The target is a GIY-YIG domain-containing protein from Vibrionaceae: MNKSELLSQFKAALLDRKNRVNFDDRLNHAPNEAGIYGVFSEDRLVYVGESGCVRKRMRDIGSTYNHTLRRTIGTEMFESLPDYQPASSKKKFPEKMENLLNEHFSNLEVSFVSIDFGRTETEEYLVENLEPRYNKKKRENSHNKLFKRDSQRVAFSLCVGFSV

The starting nanobody, numbered sequentially along its chain, is: EVQLLESGGGEVQPGGSLRLSCAASGFTIGPYAMSWYRQAPGKQREWVSVIDLIGKTNYAESVKGRFTISRDNAKNTLYLQMSSLRAEDTAVYYCAKLKYSNFKVVVAYWGQGTLVTVKP

Here is the predicted structure of the unmutated complex.
Amino acid sequence: MNKSELLSQFKAALLDRKNRVNFDDRLNHAPNEAGIYGVFSEDRLVYVGESGCVRKRMRDIGSTYNHTLRRTIGTEMFESLPDYQPASSKKKFPEKMENLLNEHFSNLEVSFVSIDFGRTETEEYLVENLEPRYNKKKRENSHNKLFKRDSQRVAFSLCVGFSV
Amino acid sequence: EVQLLESGGGEVQPGGSLRLSCAASGFTIGPYAMSWYRQAPGKQREWVSVIDLIGKTNYAESVKGRFTISRDNAKNTLYLQMSSLRAEDTAVYYCAKLKYSNFKVVVAYWGQGTLVTVKP
């Protein structure tokens, strides 16, 4: 199987409804391995990510402190409201907005594909091919692609090191 | 911790049938590529069958039409139904969870193995 065929298979596996799980069940299904993940809202892929440890990333994605996707969705949902306060890695949204975010996330689905090396290239392929709502557009900033390959090596080491 | 535990091996006459089971723990098998390998005495471990990432099955030519790979997600168990067994099918059979690295299939975890002996 060549690289192009395998990328097509990764895409098909990530998008397959049989491989999706409800967000609230994500930790029961997330691999303790390096890989990619997809996030779905209303049966549409809205985000693709990669991680050296997918299970750790799925734990982080549930926290406003720990994952930019959650903060991005919250900003989109709330920034026009009069009580809005922005969130960061050090500050949550107001409590009522955090509760609405939790409810929103409970309606999401996720899927996973285990990939050690090549997961950043796979993520880039999927973002270019599928243009998920919450991934940053890269066609205007293509110069930054080189840095992602070095991050694969670091992320792989972190997941392997968790056994110690 | 990921564990794969094979069972169902034993002695059988040529032309007989066996069903091997692989009970998985520490992960749910449904979304993963899963495979069977075997190793005959004095030989290298060889691939037998796979369920790939999209649920398609494939088989080594030597077992095609005689062996069937399947899984039961409710029991978190992978199966290998073997029929029309031959002496050359004598081997230790291994369950495997697969992953991908550098756009190649690699084994992430091996089972302990179960011995199948086809007596002449």

All structures and outcomes here are computed predictions, and none has been tested in the laboratory.

The first step applies T28->P + G30->A + Y32->H + D52->N to the binder. In CDR1, T28 rests on target H29, G30 grazes target N19, and Y32 lies against target P31 while hydrogen-bonding to the H29 backbone. D52, in CDR2, hydrogen-bonds to target Q9. Computed binding stays about level, and the starting design is kept. Proline preserves the H29 contact, but the hydrogen bonds disappear, which suggests that they contribute little or that another edit offsets them.

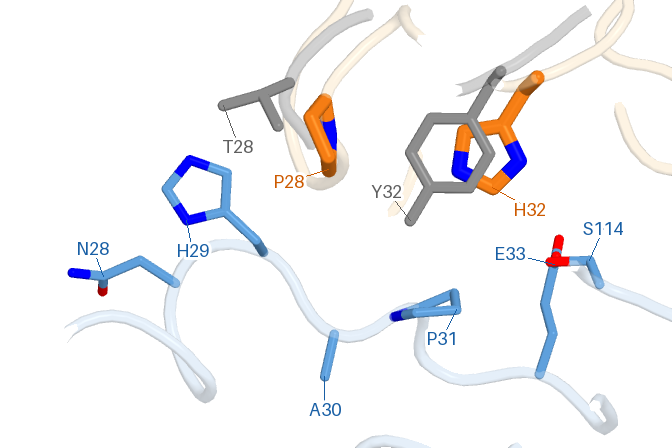
Binder edits Y32->H and T28->P are shown with old side chains in gray, new ones in orange, and target residues, including H29, P31 and E33, in blue. Throughout, dashed lines are the polar contacts of just the one model drawn; the description keeps to bonds found in a majority of the models.

Next comes G30->F + Y32->S + Y100->F + N102->L. In CDR3, Y100 lies against target L6 and F10 and forms backbone hydrogen bonds with S114 and D116, while N102 bonds to the backbone of target F117. The set is predicted to be tolerated, with no gain, and is not adopted. In a shifted pose, F30 meets target K18 and N19, S32 loses contact, and L102 reaches target K3, L7, G118 and E121. F100 still covers L6 and F10, so the tyrosine hydroxyl seems dispensable.

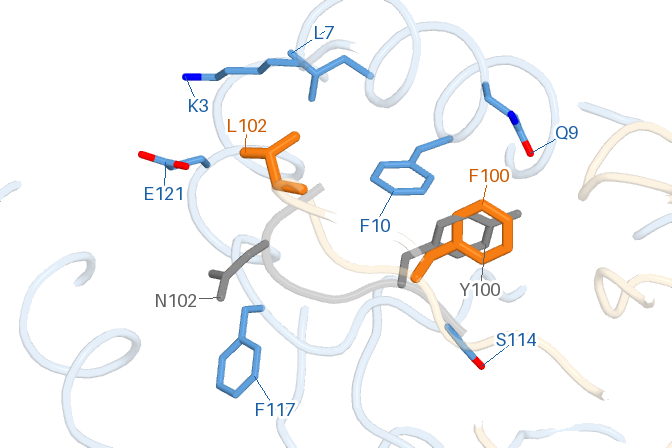
Y100->F and N102->L appear among target K3, L7, F10, S114 and F117.

T28->N + G30->Q + S101->V + N102->F revisits the contacts with target H29, N19 and F117, and alters S101, which only skims target D116 and F117. Computed binding goes down. Q30 hydrogen-bonds to N19 and V101 settles against D116 and F117, but the binder loosens on H29, and its K99 no longer lies against D116. Those losses may outweigh the additions.

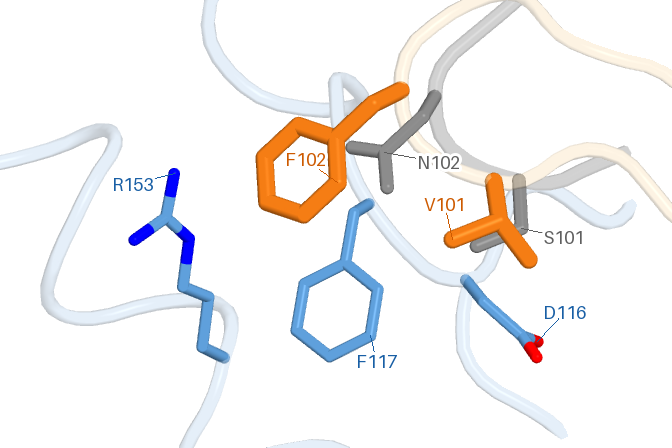
N102->F and S101->V are drawn with target D116, F117 and R153.

G30->F + S101->V + N102->F + K104->E combines earlier edits with a charge reversal at K104, a CDR3 residue that brushes target L6. The predicted loss is large, and the binder cannot be placed reliably, leaving no contacts to interpret. The hydrophobic pair at 101 and 102, shared with the previous step, is a suspect, though nothing isolates it.

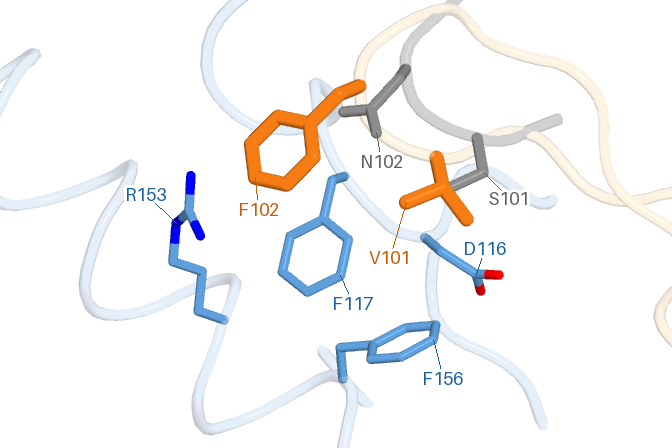
N102->F and S101->V are seen with target D116, F117, R153 and F156.

I54->N + K99->H replaces a CDR2 isoleucine lying on target A12 and A13 and a CDR3 lysine that forms a salt bridge with target D116. The pair is predicted to be damaging. The binder takes a different pose, in which neither new residue holds a lasting contact. Polar asparagine is probably a poor match for the alanine methyl groups, and histidine, mostly uncharged, a poor partner for aspartate.

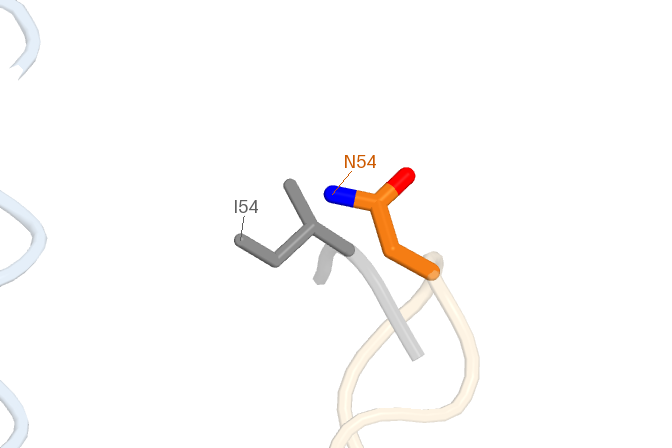
I54->N is shown with the old binder laid onto the new pose and no target residue near enough to draw.

T28->P + G30->Q changes only the CDR1 residues beside target H29 and N19. Computed binding goes up, and this becomes the best design so far. P28 stays against H29, while Q30 lies along target K18 and hydrogen-bonds to N19. Glutamine offers reach and an amide that glycine lacks, and proline may stiffen the loop. Each appeared earlier in a set without a gain, so companion edits may have masked a benefit.

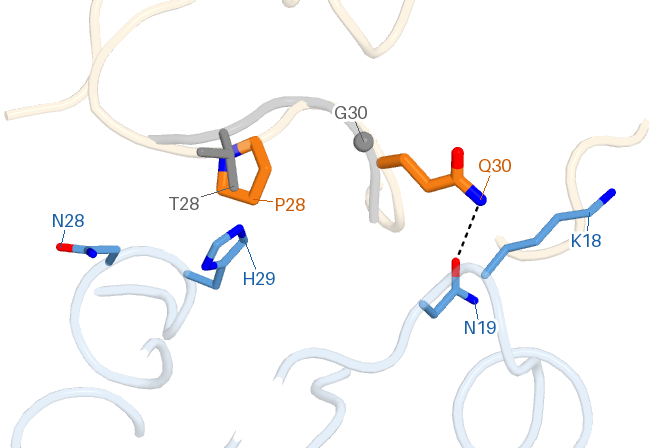
T28->P and G30->Q are pictured with target K18, N19, N28 and H29.

On that base, P28->G + K97->N + N102->D + F103->Y alters the contacts with target H29 and F117, the salt bridge from K97 to target E33, and F103, which nestles among target K3, L6, L7, F10, G118 and E121. Computed binding falls sharply, and no dependable pose emerges. Removing the salt bridge or pushing a hydroxyl into a largely hydrophobic site could each be costly, but the causes cannot be separated.

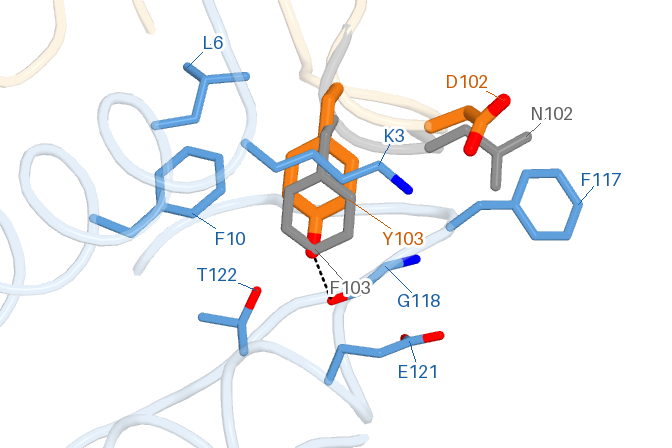
F103->Y and N102->D appear with target K3, L6, F10, F117 and E121.

In I54->P + S101->V, the outgoing isoleucine touches target Q9, A12 and A13, and the serine sits at the edge of target D116 and F117. The result is a large predicted loss, with the binder's placement uncertain. Proline may distort CDR2, since it restricts the backbone and removes an amide hydrogen. However, every set containing V101 has also fared poorly.

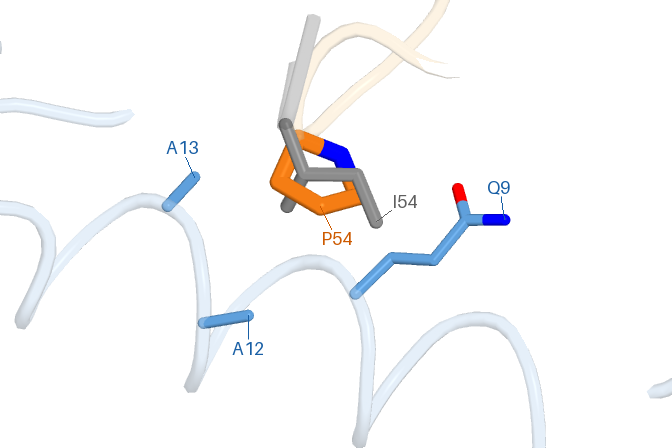
I54->P is drawn with target Q9, A12 and A13.

K104->E + A108->S edits CDR3 residues in glancing contact with target L6 and E33, respectively. This brings a predicted gain, and both edits are carried forward. S108 hydrogen-bonds to E33, while E104 remains marginal and binder I54 leaves target A12. A small hydroxyl donor beside a carboxylate is the likeliest explanation, although the charge reversal may contribute. E104 now looks less likely to have caused the earlier loss that included it.

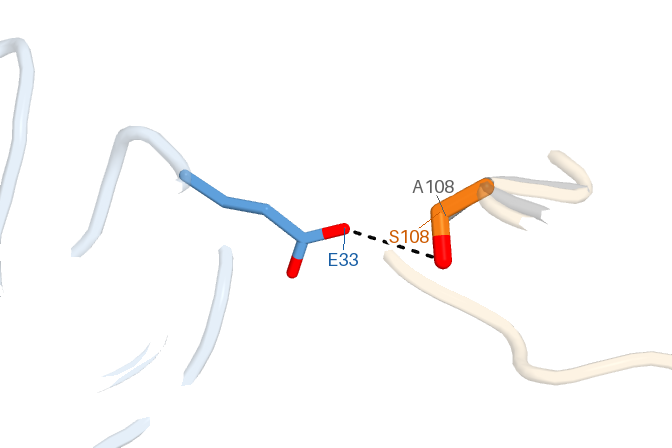
A108->S is shown beside target E33.

The next step, L53->I + G55->D, works in CDR2, where L53 leans on target F10 and A13 and G55 has no regular partner. Computed binding drops steeply. I53 keeps the leucine's partners and D55 finds none, while elsewhere Q30 and K99 ease away from target K18 and D116. The contacts do not explain so large a loss, though the turn may need glycine's backbone freedom.

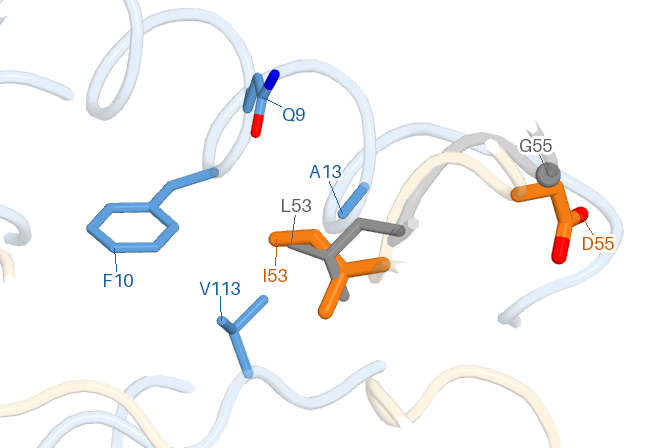
L53->I and G55->D are seen with target Q9, F10, A13 and V113.

P28->Q + Y100->I + N102->L + S108->N replaces the proline on target H29, the ring on target L6 and F10, and the residues bonded to target F117 and E33. It is predicted to be severely damaging. The pose shifts, Q28 and N108 scarcely reach their partners, and I100 loses L6 and the backbone bond to target S114. L102 spreads over the target much as it did in a tolerated set, so suspicion falls more on the other edits, including removal of the ring.

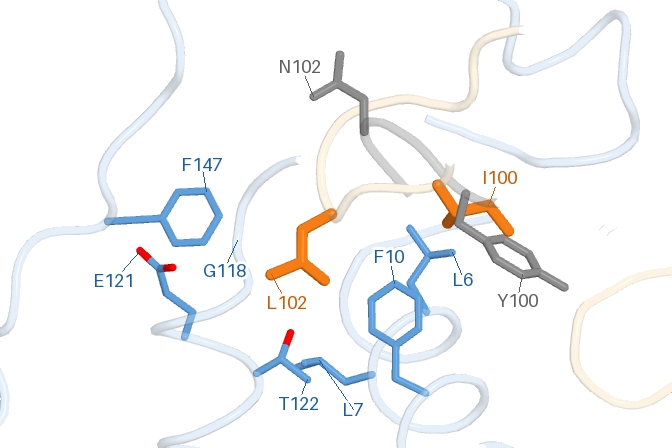
Y100->I and N102->L appear among target L6, L7, F10, G118 and E121.

P28->N + P31->L exchanges the CDR1 prolines that sit against target H29 and N19. A large predicted loss follows. Both new residues make only faint contact, and although binder Y32 gains a hydrogen bond to target E33, it slips off target P31. The prolines may hold CDR1 in a shape that fits this surface.

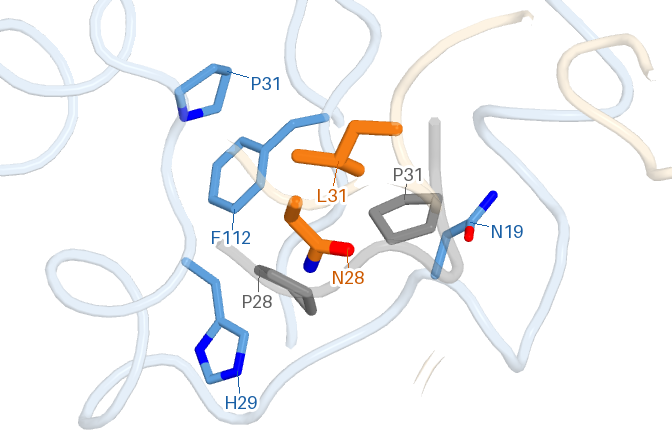
Binder edits P31->L and P28->N are pictured with target N19, H29, P31 and F112.

P28->S + Q30->A + D52->N + S108->D changes the contact with target H29 and the side chains that hydrogen-bond to target N19, Q9 and E33. Computed binding goes far down, without a trustworthy pose to inspect. On chemical grounds, D108 could repel E33, and alanine cannot supply glutamine's hydrogen bond.

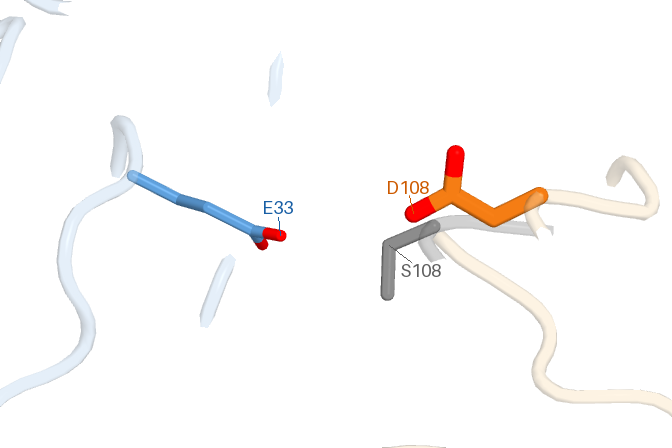
S108->D is drawn with target E33.

In Q30->R + Y32->H + L53->I + T57->A, the old glutamine meets target K18 and N19, the tyrosine target P31, and the leucine target F10 and A13, while T57 in CDR2 has no consistent contact. The set is predicted to be advantageous and becomes the best design so far. H32 holds the P31 contact, and I53 adds target Q9 as binder D52 loses its hydrogen bond there. R30 lies against K18 despite their like charges, so the contacts do not fully explain the gain. Isoleucine may fit the target helix better, and its presence here points to G55->D as the likelier cause of that earlier pair's loss.

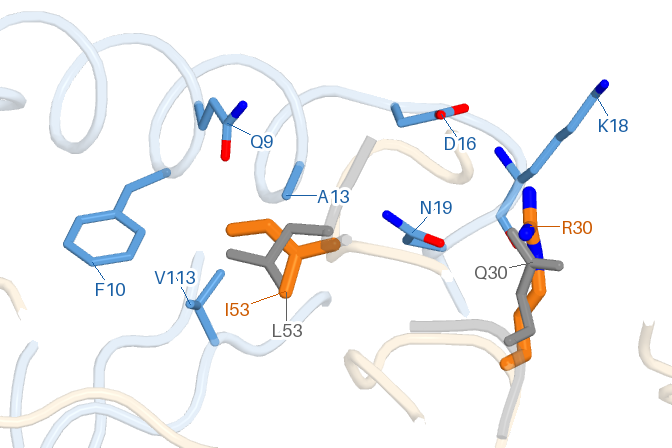
L53->I and Q30->R are shown with target Q9, F10, A13, D16, K18 and N19.

R30->K + Y100->P swaps the arginine beside target K18 and the tyrosine that covers target L6 and F10 and bonds to the S114 and D116 backbone. The predicted loss is large, and the edits are dropped. K30 still meets K18, but P100 loses L6 and the S114 bond, and binder S108 lets go of target E33. Proline has neither an aromatic ring nor a backbone hydrogen to donate, which makes it the probable cause.

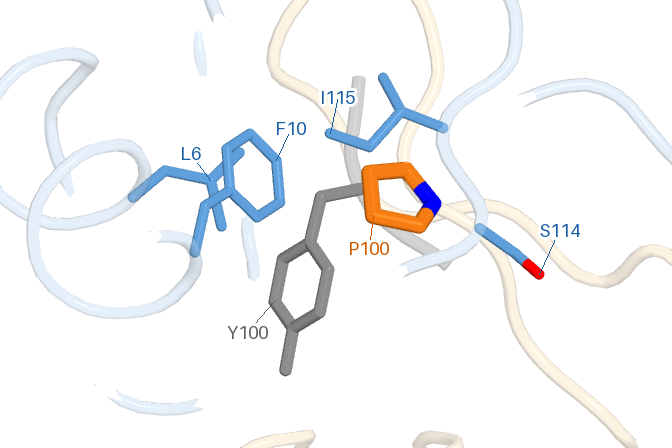
Y100->P appears with target L6, F10, S114 and I115.

The best design overall carries T28->P + G30->R + Y32->H + L53->I + T57->A + K104->E + A108->S, with a confidently modelled interface and computed binding far above that of the start: EVQLLESGGGEVQPGGSLRLSCAASGFPIRPHAMSWYRQAPGKQREWVSVIDIIGKANYAESVKGRFTISRDNAKNTLYLQMSSLRAEDTAVYYCAKLKYSNFEVVVSYWGQGTLVTVKP

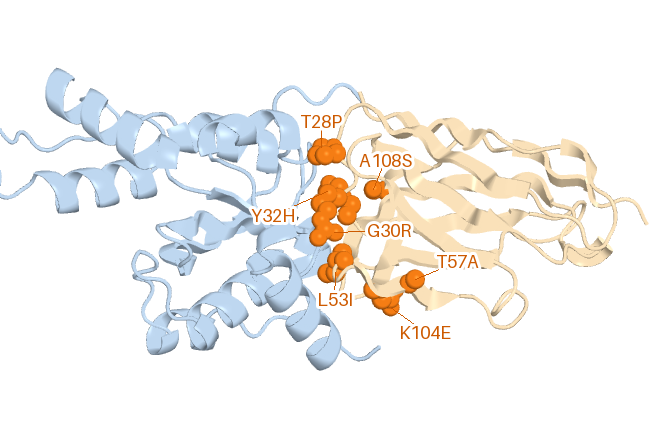
The whole final complex shows the target in pale blue, the binder in pale orange, and side chains that differ from the start as orange spheres.

For this target, the predictions favor a CDR3 that sets aromatic rings against the helix bearing L6, L7 and F10. That means tyrosine or phenylalanine at binder position 100 and phenylalanine at 103, with a backbone able to hydrogen-bond to target S114, D116 and F117. Lysine is favored at binder positions 97 and 99 and serine at 108, with K97 and S108 both engaging target E33.

Around this core, the predictions favor branched hydrophobic residues at binder positions 53 and 54, facing target Q9, F10 and A13, and glycine at 55. In CDR1 they favor prolines at 28 and 31, a long polar side chain such as glutamine or arginine at 30, and histidine or tyrosine at 32. The hydrogen bond from binder D52 to target Q9 appears optional.

The binder edits to avoid are proline or isoleucine at 100, proline or asparagine at 54, valine at 101, aspartate at 55 or 108, and removal of the CDR1 prolines. Each was tried only alongside other edits, so these warnings are inferences from predicted losses in combination.